The target is a metal-binding protein from Halosegnis.

Target sequence: MRKQELLHVHALLAAVEQFCETTLDTEVDTETYERLRVRPNSIHASKRSHEDAVFALARALDESVTEPSASESVESTTELTAD

Starting antibody Fv, numbered sequentially along each chain: VH: QVQLPESGPRLVKPSETLSLTCSVSGEPISSEDYSWTWIRQHPGKGLEWIGNIFDDGEAFYSPSLKTRLTISIDTSKNQFYLRLNSATAADTAVYYCARIRPPSLEELDAIYGMSVWGQGTTVTVSS VL: DIVMTQSPLSLPVTPGEPASISCRSSQSLEDKYGNVDLDWYLQKPGQSPQLLIYLLSNRASGVPDRFSGSGSGTYFTLKISRVEAEDVGVYYCMQSSGLPWTFGQGTKVEIK

Computed backbone of the complex, before any changes:
């Protein structure tokens, strides 16, 4: 995946996380993402740093939808990557 | 264990190209997602960031130097390089290479920042 | 560019006593999560700079616990609880919050 395509995936996942918190009232544990210190507009960060950030967001979103109260009917098929 | 000796000419004439090499020893330059950095220190002044490069060749430069500056990397030689065209007396400084470890999923608690430095090499730009 | 201003520029110290160095940025270094991308470096006489504190308050490997970093927003402090003779040198703060990365002017700590 080219870095530009990865940046778009990063921005999409960040938008999905915001949507979960503001529209779906779902708590998302973003602690790991916060500690990576890489955001969609971090143009100075490496492709691998953005990959880590994408993975951290995807994992946090996956865990938020697999909690018993909100997402059991969706189960383990939630995927957030385009590849 | 990791060492970053800098090398290159100590004297550069005005308008010529300043060229330096940082030789990485103790591990492969591409072993982790490091950011390889050039810093300089002007006589009687503080430190100035020049730019950095990743092992895939992506580089970022100080805006004040960008038009004259090229940073490059050769992973097969375990080296990265600084080229600064059209040198002037203002480029006289001690030049350091350094290494930054970005935060990663594998080591969120790792030490971040320029934790490994070379010994520095003095470059004088003079007629 | 983010301007980093250190105070004092010269700090004579007596061994065994505390010391404090401040660093002020021209804009906030805090991100929306409260993280601060501020490092402290020490350059001992005749040596390359060495990392002391990263990400505001974390000590680098081998740095004694008499060194501590703190601050928020635009004002940051490096404290040495009991100065030792080996602590002499020039101390620099550095921000990595925005490009270009910038250093303070340095604070020269020396034994009086």
């Amino acid at each position: 995946m080219r870095k530009q395509e990865l940046l778009h995936v990063h921005a999409l996942l960040a938008a999905v996380e915001q949507f979960c918190e503001t529209t779906l009232d779902t708590e998302v544990d973003t602690e790991t993402y916060e500690r990576l210190r890489v955001r969609p507009n971090s143009i100075h960060a490496s492709k691998r740093s953005h990959e880590d950030a994408v993975f951290a967001l995807a994992r946090a979103l996956d865990e938020s939808v697999t909690e018993p109260s909100a997402s059991e009917s969706v189960e383990s098929t939630t995927e957030l990557t385009a590849d | 264990q990791v060492q970053l000796p800098e090398s290159g000419p100590r004297l550069v004439k005005p308008s010529e190209t300043l060229s330096l090499t940082c030789s990485v020893s103790g591990e492969p330059i591409s072993s982790e997602d490091y950011s390889w950095t050039w810093i300089r220190q002007h006589p009687g002044k503080g430190l100035e960031w020049i730019g950095n490069i990743f092992d895939d060749g992506e580089a970022f430069y100080s805006p004040s130097l960008k038009t004259r500056l090229t940073i490059s990397i050769d992973t097969s030689k375990n080296q990265f390089y600084l080229r600064l065209n059209s040198a002037t007396a203002a480029d006289t400084a001690v030049y350091y290479c350094a290494r930054i470890r970005p935060p990663s999923l594998e080591e969120l608690d790792a030490i971040y920042g320029m934790s490994v430095w070379g010994q520095g090499t003095t470059v004088t730009v003079s007629s | 560019d983010i301007v980093m201003t250190q105070s004092p520029l010269s700090l004579p110290v007596t061994p065994g006593e505390p010391a404090s160095i401040s660093c002020r940025s021209s804009q906030s270094l805090e991100d929306k999560y409260g993280n601060v991308d501020l490092d402290w470096y020490l350059q001992k006489p005749g040596q390359s700079p060495q990392l002391l504190i990263y990400l505001l308050s974390n000590r680098a490997s081998g740095v004694p616990d008499r060194f501590s970093g703190s601050g928020s927003g635009t004002y940051f402090t490096l404290k040495i609880s009991r100065v030792e003779a080996e602590d002499v040198g020039v101390y620099y703060c550095m921000q990595s919050s925005g490009l270009p990365w910038t250093f303070g002017q340095g604070t020269k700590v020396e034994i009086k």

All structures and binding outcomes here come from prediction, not measurement.

## Heavy-chain 60 and 104

The first candidate changes heavy-chain phenylalanine 60 to glutamine and serine 104 to asparagine, and predicted affinity is lower. Phe60 originally rests against target Ile43 and His44, while Ser104 only grazes the target. The new complex cannot be modelled confidently, so the cause remains uncertain.

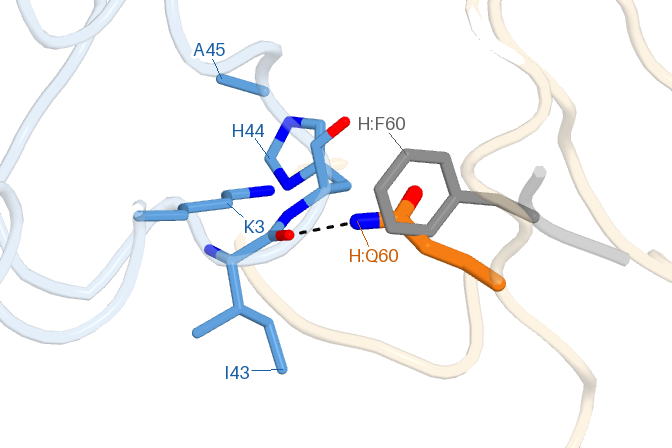
Heavy-chain phenylalanine 60 to glutamine beside target Ile43 and His44, with the old side chain gray, the new one orange and target residues blue. These views use one predicted model apiece and draw its polar contacts as dashes; some don't hold up in repeat predictions, and the text doesn't count them.

## Heavy-chain 102

Replacing heavy-chain proline 102 with glutamate makes predicted affinity much higher. In this CDR-H3 position, proline merely brushes target Ser49. Glutamate reaches target Ser46 and hydrogen-bonds to its backbone, plausibly because a carboxylate can accept bonds that proline's ring cannot. Heavy-chain Glu32 also engages target Arg48, while heavy-chain Asp33 loses contacts. This becomes the best design so far.

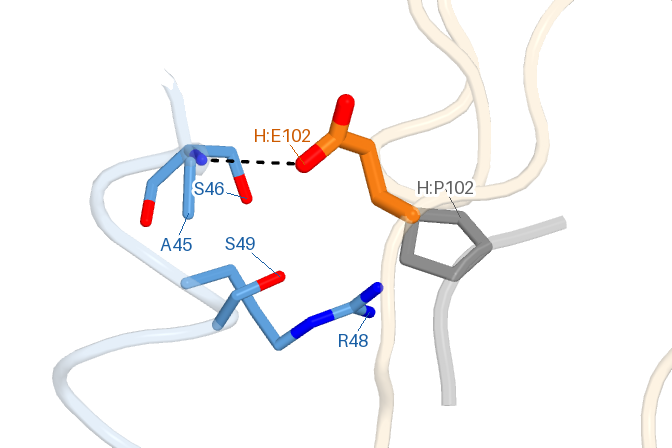
Heavy-chain proline 102 to glutamate near target Ser46, Arg48 and Ser49.

## Heavy-chain 32

Changing heavy-chain glutamate 32 to aspartate leaves predicted affinity about the same. The shorter acid preserves the packing and backbone hydrogen bond with target Arg48 and adds a salt bridge, to no evident benefit. Glu32 stays.

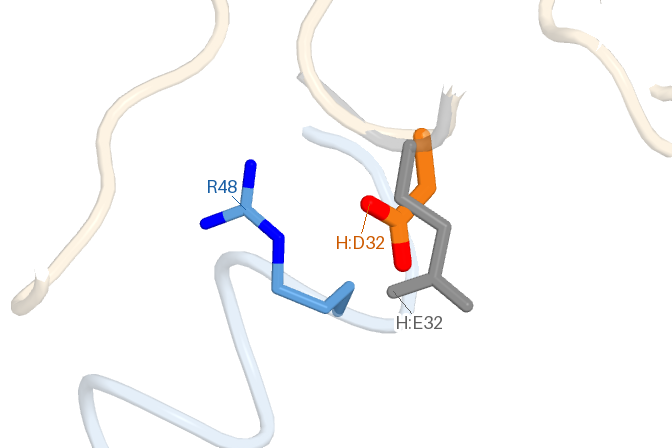
Heavy-chain glutamate 32 to aspartate beside target Arg48.

## Heavy-chain 103 and light-chain 97

Together, heavy-chain proline 103 to leucine and light-chain serine 97 to glutamine are predicted to destabilize the complex. Pro103 nestles against target Leu36 and Val38, with backbone hydrogen bonds to Arg48 and Ser49. Leucine makes no lasting contact, and the antibody shifts, although light-chain Gln97 gains a backbone bond to target Asn41. Proline's rigidity may help shape the loop, but either replacement could be responsible.

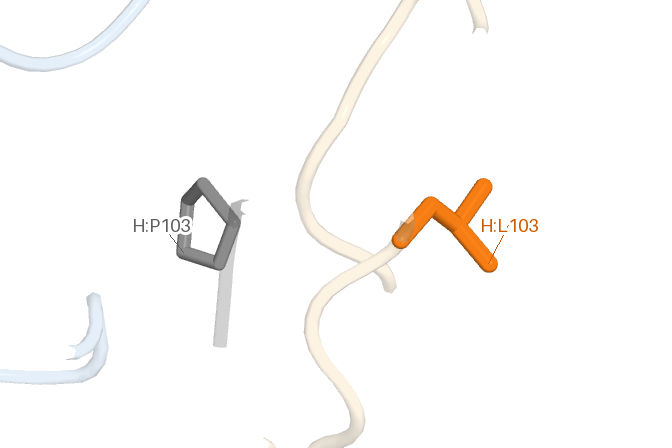
Heavy-chain proline 103 to leucine, with the old binder laid onto the new pose and no target residue close enough to draw.

## Light-chain 31

With light-chain aspartate 31 changed to phenylalanine, predicted affinity hardly moves. The salt bridge to target Arg39 disappears, as does one between light-chain Lys32 and target Glu17. These charge pairs appear dispensable, though the best design so far retains Asp31.

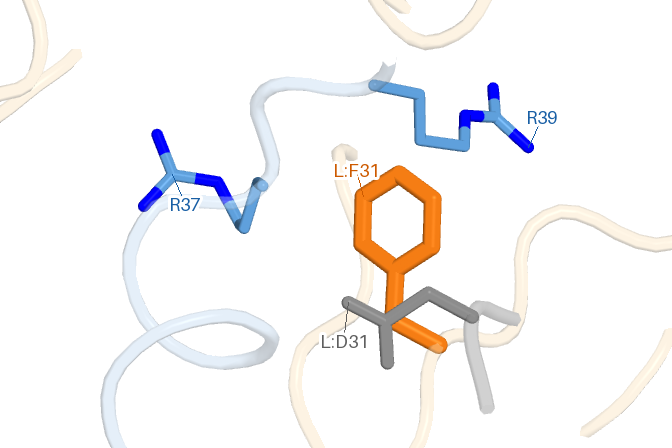
Light-chain aspartate 31 to phenylalanine near target Arg37 and Arg39, with the old binder laid onto the new pose.

## Heavy-chain 54 and 108

Predicted affinity is lower with heavy-chain phenylalanine 54 to glutamine and leucine 108 to aspartate. Gln54 trades some of the ring's packing for hydrogen bonds to the backbone of target His44 and Ala45. Asp108 gives up leucine's contact with target Arg35 and Leu36, and heavy-chain Asp109 loses its salt bridge to Arg35. A short acid seems a poor substitute for that nonpolar contact.

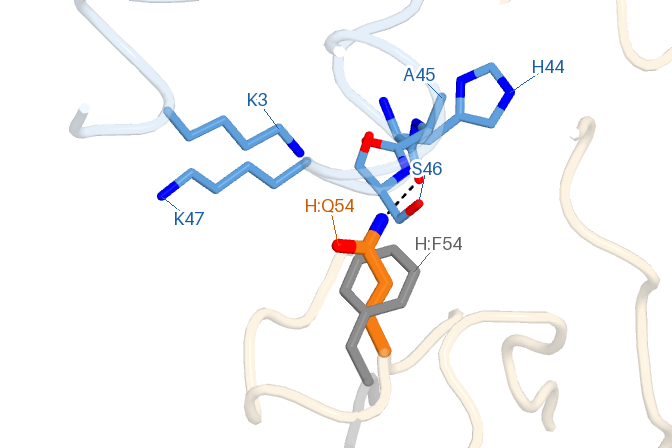
Heavy-chain phenylalanine 54 to glutamine beside target His44, Ala45 and Ser46.

## Light-chain 96

Light-chain serine 96 to aspartate makes little difference to predicted affinity. Serine's backbone hydrogen bond to target His44 gives way to a glancing contact, suggesting that the bond contributes little. Ser96 remains.

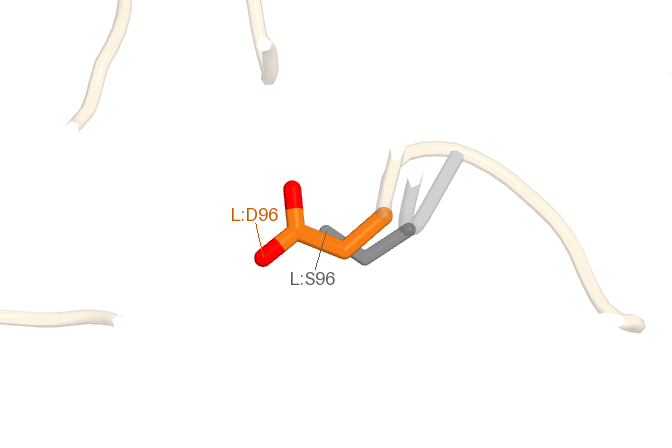
Light-chain serine 96 to aspartate, with no target residue near enough to draw.

## Light-chain 37

Swapping light-chain aspartate 37 for isoleucine yields similar predicted affinity. In this comparison both side chains only skim target Arg37, which may explain why removing the charge matters so little. Aspartate is kept.

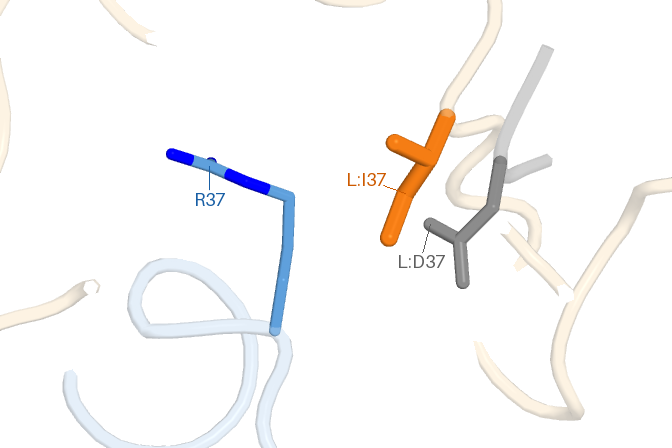
Light-chain aspartate 37 to isoleucine near target Arg37.

## Heavy-chain 102 and 108

Heavy-chain glutamate 102 to arginine, combined with leucine 108 to alanine, is predicted to destabilize the complex severely. The pair reverses the charge facing target Ser46 and trims the side chain covering target Arg35 and Leu36. Either could hurt, but no reliable binding arrangement emerges, so the new contacts are unknown.

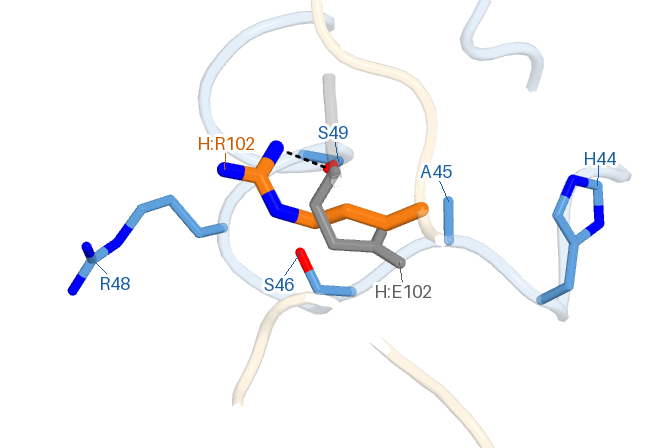
Heavy-chain glutamate 102 to arginine near target Ser46, Arg48 and Ser49.

## Light-chain 55

When light-chain leucine 55 becomes tyrosine, predicted affinity holds steady. Both lie against target Arg37, whose long side chain apparently suits either an aliphatic or an aromatic neighbor. Leucine stays.

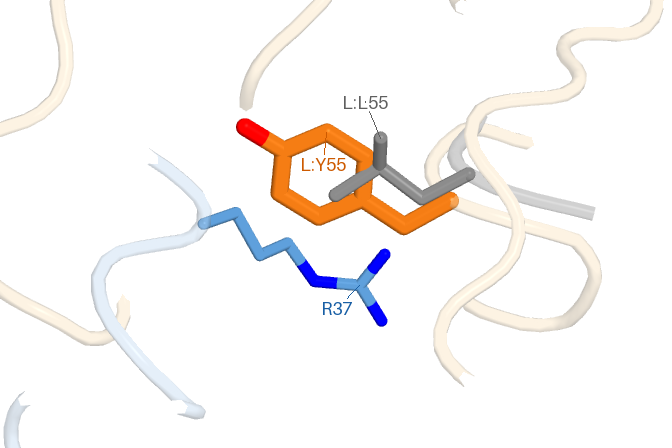
Light-chain leucine 55 to tyrosine beside target Arg37.

## Heavy-chain 32 and 108

This candidate combines heavy-chain glutamate 32 to leucine with leucine 108 to aspartate, and predicted affinity is far lower. Leu32 still touches target Arg48 but lacks the backbone bond, and Asp108 again finds no stable partner. Heavy-chain Asp33 loses a salt bridge to Arg48, and Glu102 leaves target Ser46. The losses span several sites and cannot be assigned to one replacement.

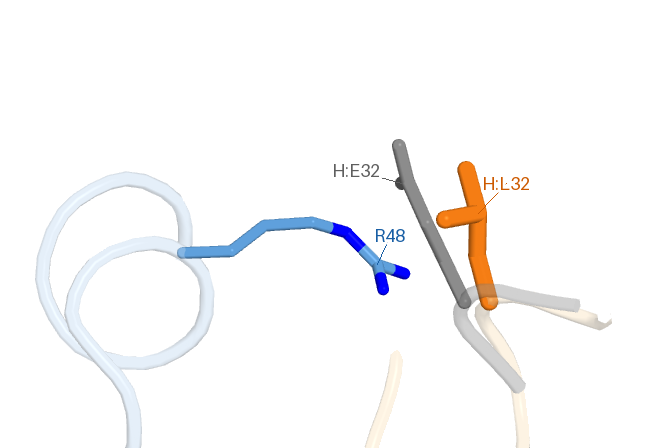
Heavy-chain glutamate 32 to leucine near target Arg48, with the old binder laid onto the new pose.

## Heavy-chain 60 and light-chain 96

Heavy-chain phenylalanine 60 to tyrosine and light-chain serine 96 to alanine leave predicted affinity essentially unchanged. Tyrosine stays against target Ile43 and exchanges contact with His44 for a hydrogen bond to Lys3. Alanine preserves the bond to target His44, which uses the antibody's backbone and needs no serine hydroxyl. Neither is carried forward.

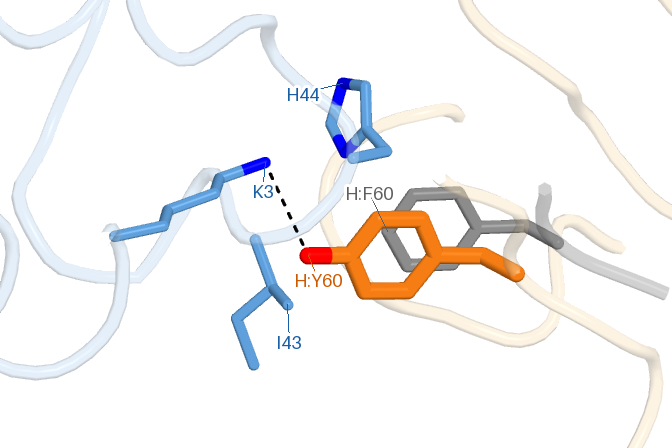
Heavy-chain phenylalanine 60 to tyrosine among target Lys3, Ile43 and His44.

## Heavy-chain 108

On its own, heavy-chain leucine 108 to serine makes predicted affinity much lower. Serine fails to maintain leucine's contact with target Arg35 and Leu36. Heavy-chain Pro103 also loses Leu36, and Asp109 loses its salt bridge to Arg35. A sizable nonpolar side chain probably steadies this part of CDR-H3, consistent with the setbacks in candidates carrying aspartate or alanine here.

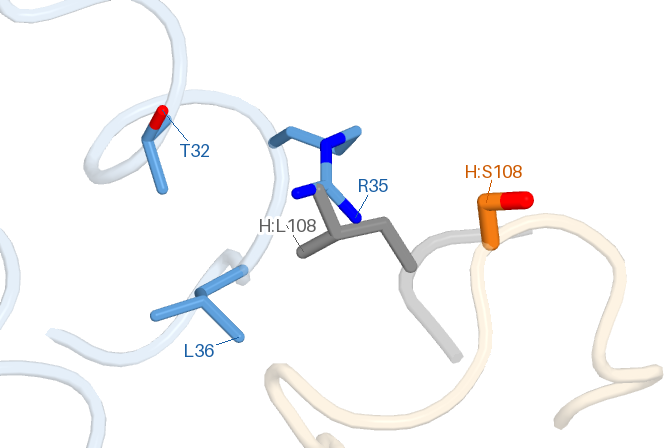
Heavy-chain leucine 108 to serine near target Thr32, Arg35 and Leu36.

## Heavy-chain 112 and light-chain 101

Heavy-chain tyrosine 112 to arginine and light-chain tryptophan 101 to phenylalanine are together predicted to stabilize the complex. Tyrosine has no persistent contact, whereas arginine hydrogen-bonds to the backbone of target Arg35 and Leu36. Its long, donor-rich side chain seems suited to carbonyls at the end of a helix. Light-chain Phe101 preserves the contact with target His44, and heavy-chain Glu102 adds bonds to target Ser46 and Ser49. Their separate effects are unknown, and both replacements enter the best design so far.

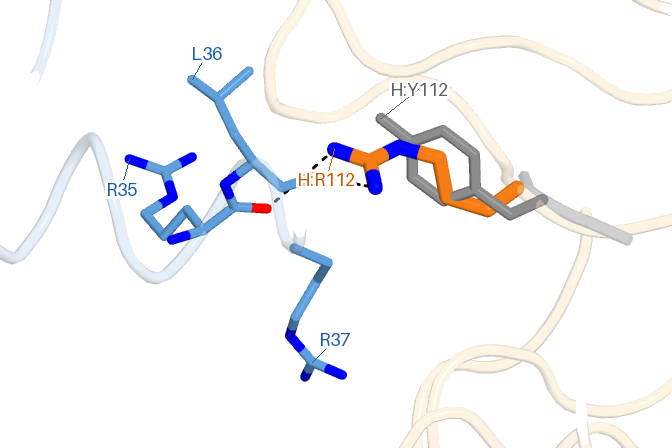
Heavy-chain tyrosine 112 to arginine beside target Arg35, Leu36 and Arg37.

## Heavy-chain 103 and light-chain 33

Pairing heavy-chain proline 103 to asparagine with light-chain tyrosine 33 to lysine lowers predicted affinity. Asn103 remains against target Leu36 and Val38 and adds hydrogen bonds, but loses the backbone bond to Arg48. Tyr33 spreads across target Thr30, Tyr33, Glu34 and Arg39, whereas lysine retains only Glu34. Losing either the rigid proline or the broad aromatic surface could explain the decline.

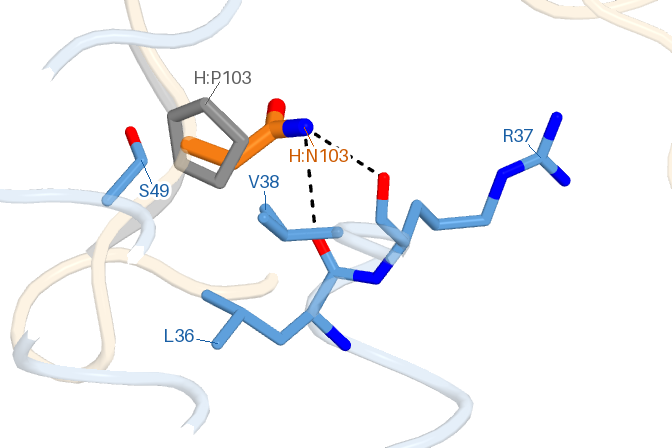
Heavy-chain proline 103 to asparagine among target Leu36, Arg37, Val38 and Ser49.

## Heavy-chain 54 and light-chain 35

Predicted affinity is higher after changing heavy-chain phenylalanine 54 to leucine and light-chain asparagine 35 to histidine. Leu54 keeps contact with target Ser46 but gives up His44 and Ala45. His35 stays against target Arg37 and adds a hydrogen bond to Glu34, while light-chain Tyr33 gains one to target Glu17. These new bonds may account for the improvement, though neither replacement is tested alone. Both join the best design so far.

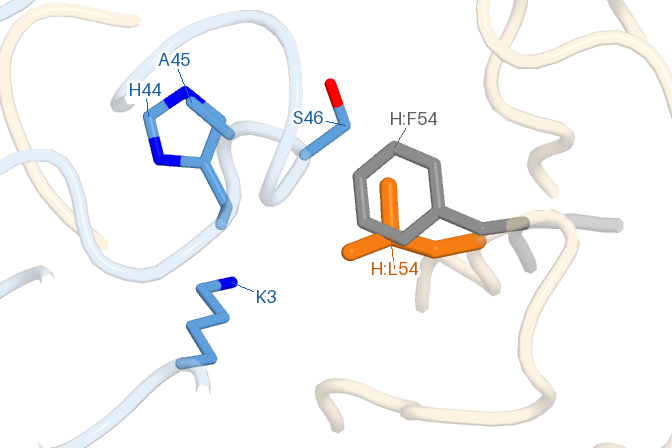
Heavy-chain phenylalanine 54 to leucine near target His44, Ala45 and Ser46.

## Heavy-chain 102 and light-chain 31

Changing heavy-chain glutamate 102 to tyrosine and light-chain aspartate 31 to leucine is predicted to destabilize the complex. Tyr102 contacts target His44 and Ala45, abandoning glutamate's bonds to Ser46 and Ser49. Leu31 turns the salt bridge with target Arg39 into simple packing. Since phenylalanine is tolerated at light-chain 31, losing the glutamate is the likelier cause.

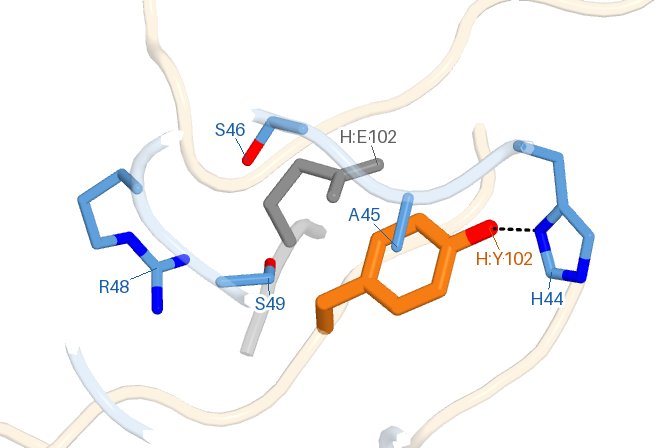
Heavy-chain glutamate 102 to tyrosine near target His44, Ala45, Ser46 and Ser49.

## Heavy-chain 104 and 105

Heavy-chain serine 104 to tyrosine and leucine 105 to methionine give comparable predicted affinity. Tyr104 leans on target Arg48, which serine only brushes. Met105 keeps target Asp52 and Phe55 and trades Leu36 for Thr32 and Ala56. Meanwhile, heavy-chain Glu102 loses bonds to target Ser46 and Ser49, perhaps offsetting the added packing. Neither replacement is kept.

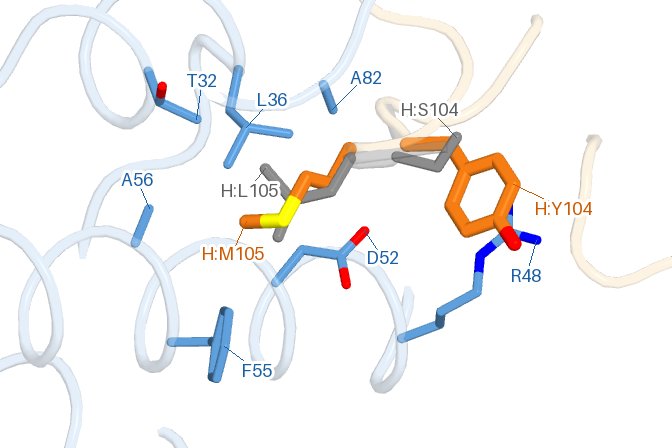
Heavy-chain leucine 105 to methionine and serine 104 to tyrosine near target Thr32, Leu36, Arg48, Asp52, Phe55 and Ala56.

## What this target wants

The best design overall carries heavy-chain Leu54, Glu102 and Arg112 with light-chain His35 and Phe101. Its interface is confidently modelled, and its predicted affinity is much higher than the starting antibody's.

Final sequence: VH: QVQLPESGPRLVKPSETLSLTCSVSGEPISSEDYSWTWIRQHPGKGLEWIGNILDDGEAFYSPSLKTRLTISIDTSKNQFYLRLNSATAADTAVYYCARIREPSLEELDAIRGMSVWGQGTTVTVSS VL: DIVMTQSPLSLPVTPGEPASISCRSSQSLEDKYGHVDLDWYLQKPGQSPQLLIYLLSNRASGVPDRFSGSGSGTYFTLKISRVEAEDVGVYYCMQSSGLPFTFGQGTKVEIK

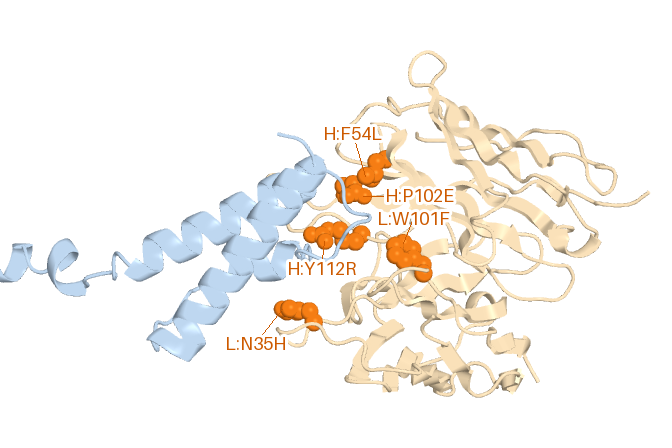
The final complex, with the target pale blue, the binder pale orange and side chains that differ from the start as orange spheres.

The predictions favor an interface centered on CDR-H3. The clearest preferences are heavy-chain Glu102, accepting hydrogen bonds around target Ser46 and Ser49, and nonpolar Leu108, covering target Arg35 and Leu36. Heavy-chain Pro103 and a hydrophobic residue at 105 fill the space between.

Paired replacements give more tentative support to hydrogen-bond donors at heavy-chain 112 and light-chain 35, facing target residues 34 to 36. They also suggest keeping aromatic rings at heavy-chain 60 and light-chain 33, a nonpolar residue at heavy-chain 54, and an acid at heavy-chain 32 beside target Arg48.

Light-chain 31, 37, 55 and 96 tolerate the changes tested singly, with no predicted gain. Above all, the predictions argue against small or acidic side chains at heavy-chain 108, and against trading Glu102 for a basic or aromatic residue.